Designing a minibinder against a Leptospiraceae response regulator

The target is a response regulator from a Leptospiraceae bacterium, possibly just one domain of the protein.

Target sequence: MNAIICEDHKADAARLHRILESGGFHVVATFENGRQMMDWLLKHPNEAEIVFLDIIMPVLDGYAAFWEIREYKLNVRVVFVSVENSQSVIASVLKLGAQSYITKPFERESVLEHVNKAIKLPLPVWK

Starting binder, 72 residues: DRLRRAVRRHVRETYEEMRREGLVERLTMAQLYREVVRRARARIERARGAPVNRRRLQVLLAASFTAVAELQ

The predicted pose of the binder on its target:
Amino acid sequence: MNAIICEDHKADAARLHRILESGGFHVVATFENGRQMMDWLLKHPNEAEIVFLDIIMPVLDGYAAFWEIREYKLNVRVVFVSVENSQSVIASVLKLGAQSYITKPFERESVLEHVNKAIKLPLPVWK
Amino acid sequence: DRLRRAVRRHVRETYEEMRREGLVERLTMAQLYREVVRRARARIERARGAPVNRRRLQVLLAASFTAVAELQ
């Protein structure tokens, strides 16, 4: 399964990359901000099946990028990875169609558990 | 928690101002989020007179926008 990572903290991005590949996922691209990710997704509309998206990023943050994914109706699962752990924020993005939410700091077992559950859900139907 | 409540208040007030300007109906949600955050951040920084941790403020702004937008 093809994955992309959108995370500006290099150590977190590298660790997430290694975890996902150890779980049988193929990381096809990594981005440091939401603008880079959106530019790539629009040019490669079916090459990634799942995005790991931080909320806190420069240029275009993950929340704004999530709205753009919804507005362009992209066929990609979104899993947030963030320090934000508010129950209301988590519930809201899940209600809006995010497949899962992983709080930082993260561990291998937790990441793979969330991802394996997320890939069993249907692709989102964005409104 | 005083900061969280203040941020939510500023976001709500900003959202209402933008509704009166007709922007809520005309902007996409991505555009609306960015403009609400821009205006609310400026109001909060003026009110406090001192820098706020940028990452914490960004998280609180996103959470507050989510809550305010859901009431609509």
């Amino acid at each position: 399964m093809n994955a992309i990572i959108c995370e500006d903290h290099k150590a977190d991005a590298a660790r997430l990359h290694r975890i996902l590949e150890s779980g049988g996922f193929h990381v096809v691209a990594t981005f440091e901000n939401g603008r880079q990710m959106m530019d790539w997704l629009l040019k490669h509309p079916n090459e990634a099946e799942i995005v790991f998206l931080d909320i806190i990023m420069p240029v275009l943050d993950g929340y704004a990028a999530f709205w753009e994914i919804r507005e362009y109706k992209l066929n990609v699962r979104v899993v947030f990875v963030s320090v934000e752990n508010s129950q209301s924020v988590i519930a809201s993005v899940l209600k809006l169609g995010a497949q899962s939410y992983i709080t930082k700091p993260f561990e291998r077992e937790s990441v793979l558990e969330h991802v394996n559950k997320a890939i069993k859900l249907p692709l989102p139907v964005w409104k | 928690d005083r900061l969280r409540r203040a941020v939510r208040r500023h976001v709500r007030e900003t959202y209402e101002e933008m509704r009166r300007e007709g922007l809520v109906e005309r902007l996409t949600m991505a555009q609306l989020y960015r403009e609400v955050v821009r205006r609310a951040r400026a109001r909060i920084e003026r009110a406090r007179g001192a820098p706020v941790n940028r990452r914490r403020l960004q998280v609180l702004l996103a959470a507050s926008f989510t809550a305010v937008a859901e009431l609509q």

The binder rests on the target through its second and third helices. From helix 2, Met29 lies against the target's Trp67, Tyr33 against Asp61, Tyr63 and Ala64, and Arg34 forms a salt bridge with Glu68. From helix 3, Arg55, Gln58 and Val59 gather around the target's Ile56, while Thr66 reaches Tyr63 and Ser92.

All structures and binding effects here are computed rather than measured, and may be mistaken. Each mutant is made from the best design so far, the incumbent, and compared with it.

1. Y15F makes no real difference to the calculation. Binder position 15, in helix 1, has no lasting contact with the target either with or without the hydroxyl. A like-charge approach between the binder's Arg55 and the target's Lys104 disappears, to no evident benefit. The starting design remains the incumbent.

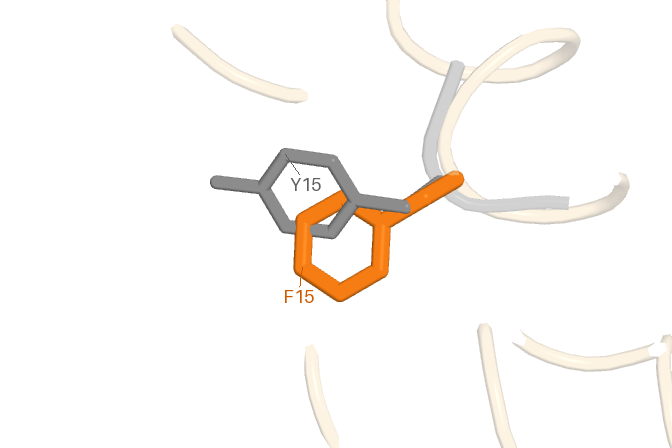
Y15F, with no target residue near enough to draw; close-ups show the old side chain in gray, the new one in orange and target residues in blue. Each close-up shows one of several predicted models, with close polar atoms joined by dashes; the text counts only contacts that most of the models share.

2. V59A is favored by the calculation and is carried forward. In helix 3, Val59 packs against the target's Ile56 and Glu84, whereas alanine only grazes them. Removing a branched, greasy group from beside a carboxylate may let the helix settle more comfortably. The Arg55 approach to Lys104 vanishes here too, but it did so in the previous mutant without helping.

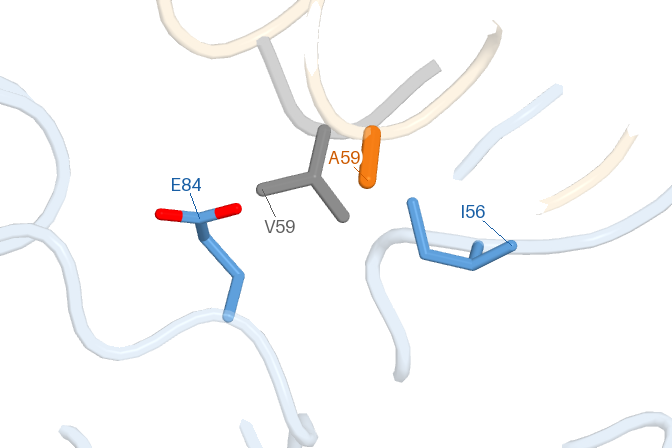
V59A beside the target's Ile56 and Glu84.

3. The calculation strongly disfavors Y33H. Tyr33, in helix 2, hydrogen-bonds to the target's Asp61 and packs against Asp61, Tyr63 and Ala64. With histidine, the binder has no reliably predicted placement. The smaller, more polar ring probably cannot both cover this surface and reach the aspartate.

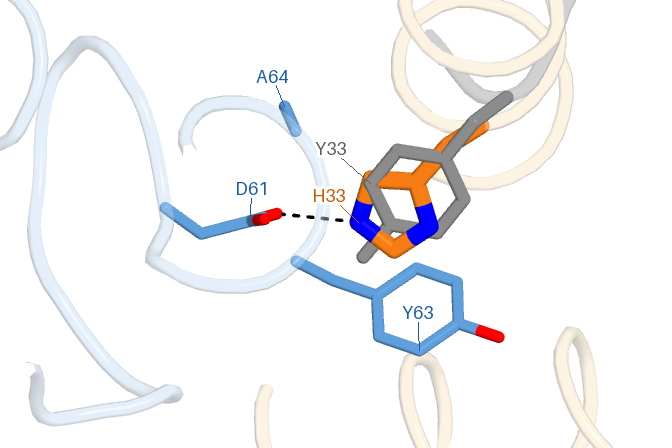
Y33H with the target's Asp61, Tyr63 and Ala64.

4. Y33R is also heavily disfavored, and the docking is again uncertain. Arginine could in principle pair with the target's Asp61, but its flexible, charged chain seems a poor replacement for a flat ring against Tyr63 and Ala64.

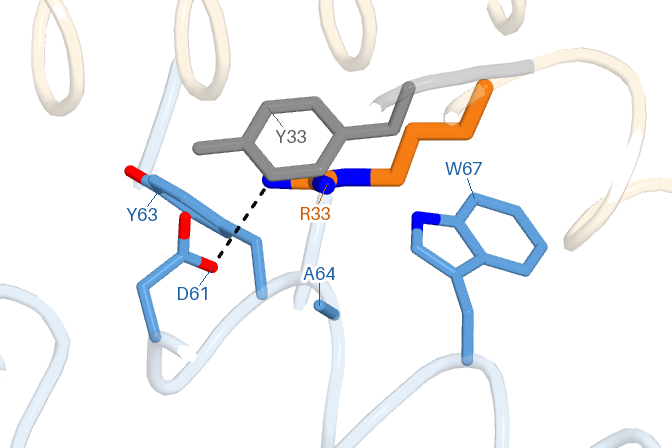
Y33R among the target's Asp61, Tyr63, Ala64 and Trp67.

5. With A30P, the calculation turns sharply against the design. Ala30, near the start of helix 2, makes a backbone hydrogen bond to the target's Glu71, and the mutant yields no trustworthy arrangement of the complex. Proline has no amide hydrogen to donate, and its ring may also crowd the neighboring target helix.

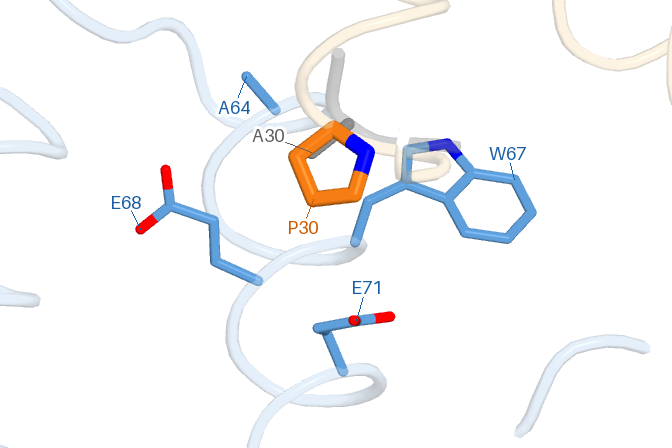
A30P near the target's Ala64, Trp67, Glu68 and Glu71.

6. M29F is disfavored. The binder's Met29 packs on the target's Trp67 and hydrogen-bonds through its backbone to Glu71. Phenylalanine keeps the tryptophan contact but loses the bond, perhaps because a rigid ring displaces the end of helix 2 where flexible methionine can adapt.

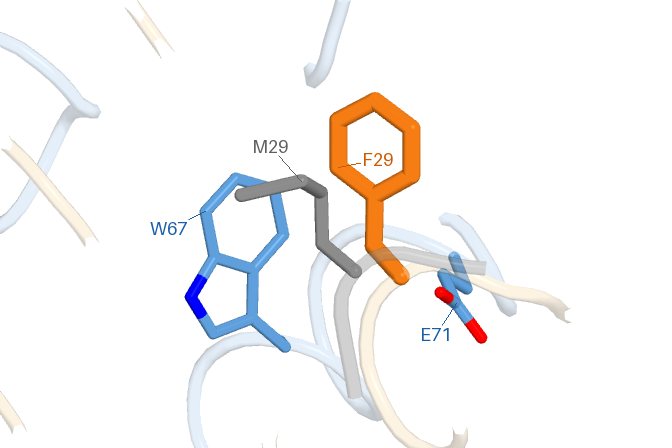
M29F with the target's Trp67 and Glu71.

7. The calculation disfavors A63V. Ala63, in helix 3, just brushes the target's Ser88 and Val89, and valine packs properly against Val89. Added hydrophobic contact is therefore no guarantee of improvement. A beta-branched side chain is less suited to a helix and may be too bulky here.

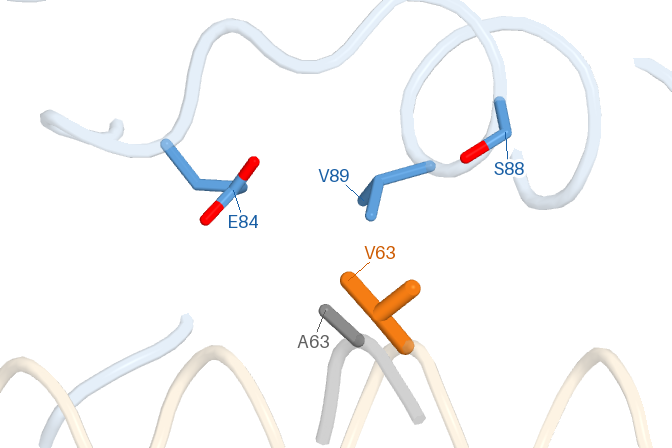
A63V facing the target's Glu84, Ser88 and Val89.

8. Y33A is disfavored by a wide margin. Alanine gives up both the ring that covers the target's Tyr63 and Ala64 and the hydroxyl that bonds to Asp61, and no dependable pose emerges. Histidine, arginine and alanine all behave this way, which suggests that the binder's tyrosine anchors the interface. They do not separate the value of its ring from that of its hydroxyl.

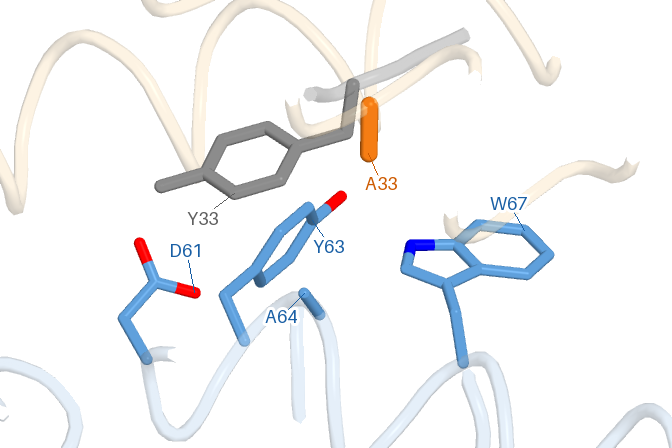
Y33A with the target's Asp61, Tyr63, Ala64 and Trp67.

9. The calculation is essentially indifferent to E70Q, and the incumbent stays. Glu70, late in helix 3, forms a salt bridge with the target's Lys95, while neutral glutamine makes only glancing contact with Ser88 and Ser92. The bridge appears to be worth little, as is common for charge pairs exposed to water.

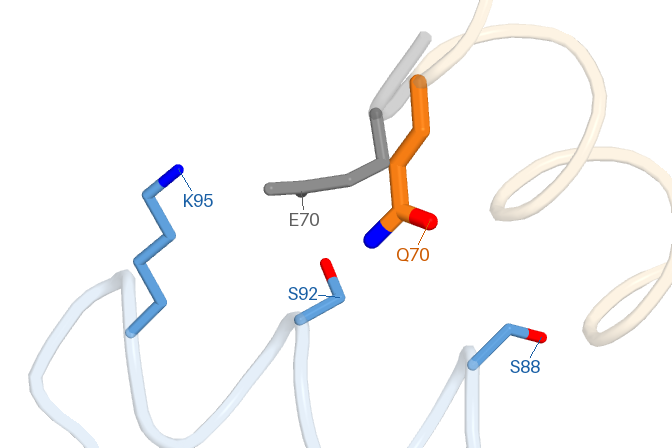
E70Q near the target's Ser88, Ser92 and Lys95.

10. Q58R is disfavored by the calculation. In the incumbent, the binder's Gln58 packs on the target's Ile56 and hydrogen-bonds to the backbone of Met57. Arginine exchanges these for a salt bridge with Asp61, and the binder's Thr66 gains contact with Leu96. The new charge pair apparently does not repay the loss of glutamine's close fit.

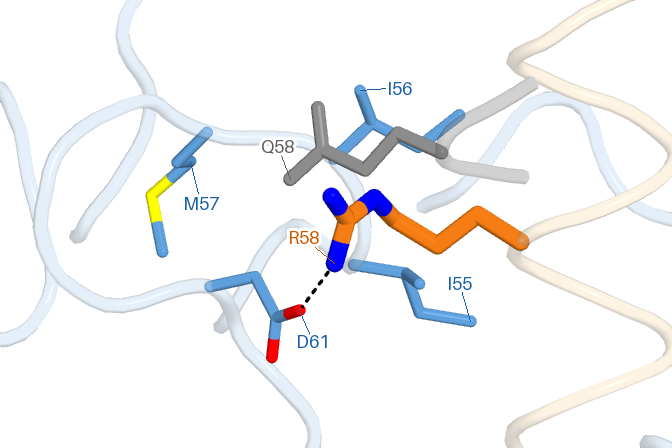
Q58R with the target's Ile55, Ile56, Met57 and Asp61.

11. The calculation favors Q31A, which joins V59A in the incumbent. Neither glutamine nor alanine at this helix 2 position touches the target consistently, so contacts do not explain the gain. Alanine's strong helix preference might steady the segment that carries Tyr33.

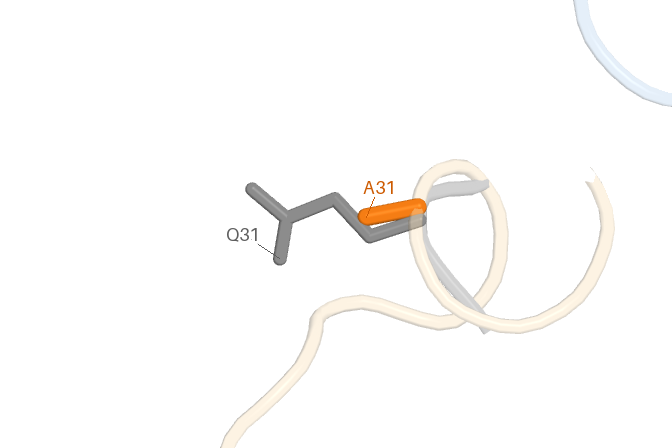
Q31A, with no target residue close enough to show.

12. A62S is strongly disfavored. Ala62, in helix 3, lightly touches the target's Val89, and serine instead grazes Ile55. The binder's Thr66 gains a hydrogen bond to Tyr63, but Arg55 loses one to the backbone of Ile56. A hydroxyl among these nonpolar target residues may shed water without finding a partner, which could be costly even for so small a change.

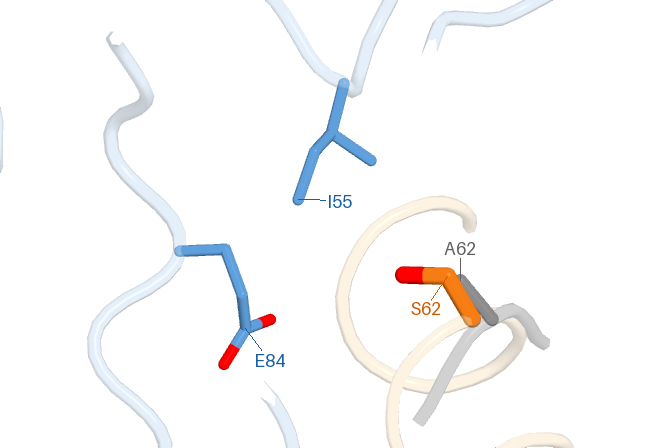
A62S beside the target's Ile55 and Glu84.

13. Q58R, now made on the incumbent carrying Q31A, is heavily disfavored. This time arginine retains the packing on the target's Ile56 and the bond to the Met57 backbone. Elsewhere, the binder's Arg55 loses its bond to the Ile56 backbone, while Thr66 gains one to Tyr63. Arginine thus loses out in both arrangements, suggesting that its length or charge fits poorly along this target loop.

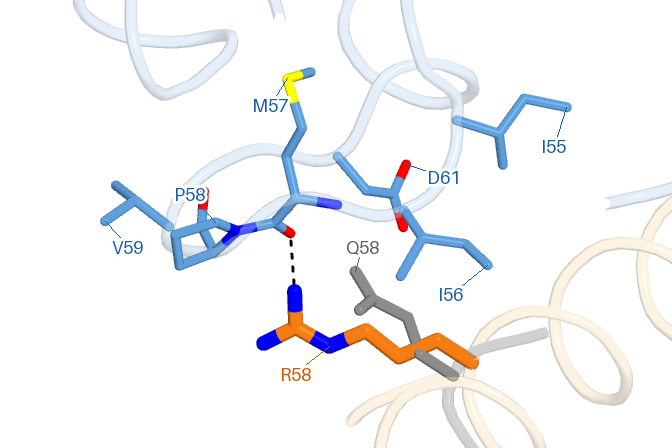
Q58R along the target's Ile55, Ile56, Met57, Pro58, Val59 and Asp61.

14. I44V is favored and enters the incumbent. The substitution removes one carbon from a helix 2 side chain that has no persistent target contact before or after. The interface offers no explanation, though a change in the binder's own packing is possible.

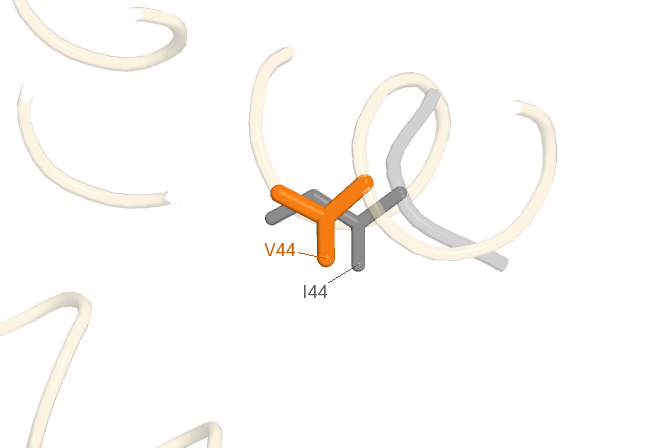
I44V, with no target residue within drawing range.

15. The calculation weighs heavily against A62Q. Where the binder's alanine skims the target's Val89, glutamine reaches out to hydrogen-bond with Asp61, and Thr66 again bonds to Tyr63. However, the binder's Arg55 loses its salt bridge with Asp8 and its bond to the Ile56 backbone, and Gln58 comes off Ile56. Taken with serine, this suggests that position 62 has little tolerance for anything larger and more polar than alanine.

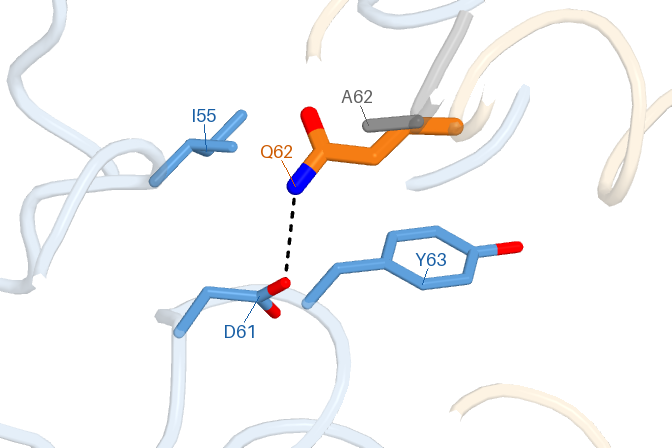
A62Q with the target's Ile55, Asp61 and Tyr63.

16. A67I is strongly favored by the calculation and is kept. Ala67, in helix 3, barely reaches the target's Ser88, and isoleucine makes no stable target contact at all. Instead, the binder shifts on the target. Its Arg4 gains a salt bridge with Glu84, Thr28 hydrogen-bonds to Glu71, and Ala30 packs on Trp67. The backbone bonds from Met29 and Ala30 to Glu71 are lost, as is the bridge from Arg55 to Asp8. The benefit probably comes from this reseating, though the contacts do not show how isoleucine brings it about.

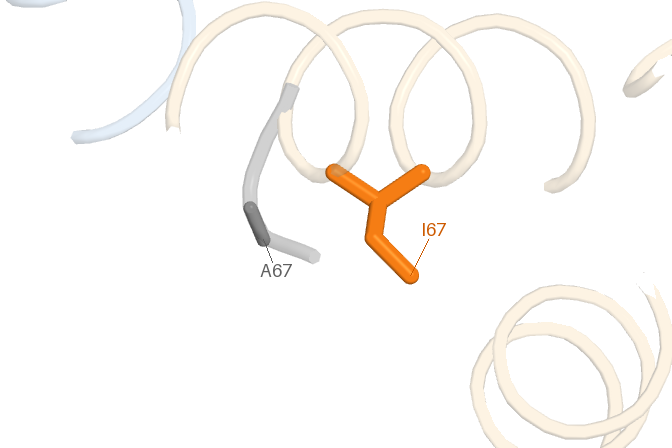
A67I, with the old binder laid onto the new pose and no target residue near enough to draw.

The best design overall is Q31A/I44V/V59A/A67I. The calculation favors it greatly over the start, and its interface is predicted with confidence.

Final binder: DRLRRAVRRHVRETYEEMRREGLVERLTMAALYREVVRRARARVERARGAPVNRRRLQALLAASFTIVAELQ

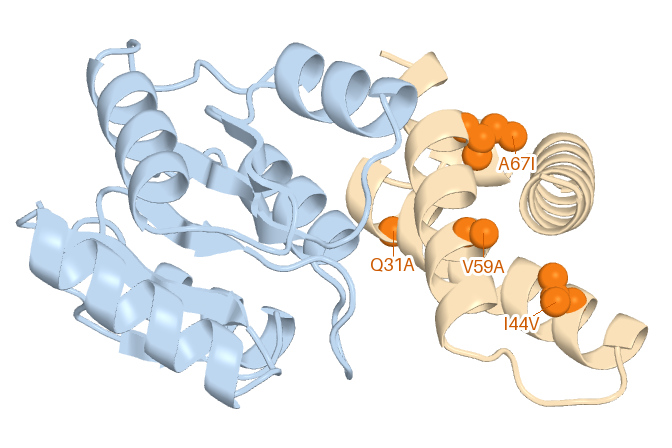
The whole final complex, with the target in pale blue, the binder in pale orange and side chains that differ from the start as orange spheres.

The predictions favor a binder that covers the target's surface around Tyr63 and Trp67 with aromatic and aliphatic side chains. The clearest requirement is tyrosine at binder position 33, bonding to Asp61 and packing on Tyr63, Ala64 and Trp67. Beside it, methionine at 29 and alanine at 30 are preferred to phenylalanine and proline, and both lie against Trp67. In the final model, the binder's Phe65 spans the target's Tyr63, Phe66, Trp67, Ser92, Val93 and Leu96, supported by Leu61, Thr66 and Val68, although no mutant tests these positions.

Polar contacts surround this core. Glutamine is preferred to arginine at binder position 58, where it ends up packing on Ile56 and hydrogen-bonding to Glu84. The binder's Arg4 also meets Glu84, Thr28 bonds to Glu71, and Gln72 bonds to Arg70, while the charge at binder position 70 appears dispensable.

Along helix 3, the predictions favor small alanines at 59, 62 and 63. They argue against replacing Tyr33, putting polar groups at 62, or adding bulk or charge merely to gain a contact. They also reward alanine at 31, valine at 44 and isoleucine at 67, none of which steadily touches the target, so how the binder holds and seats its helices appears to matter alongside the side chains it presents.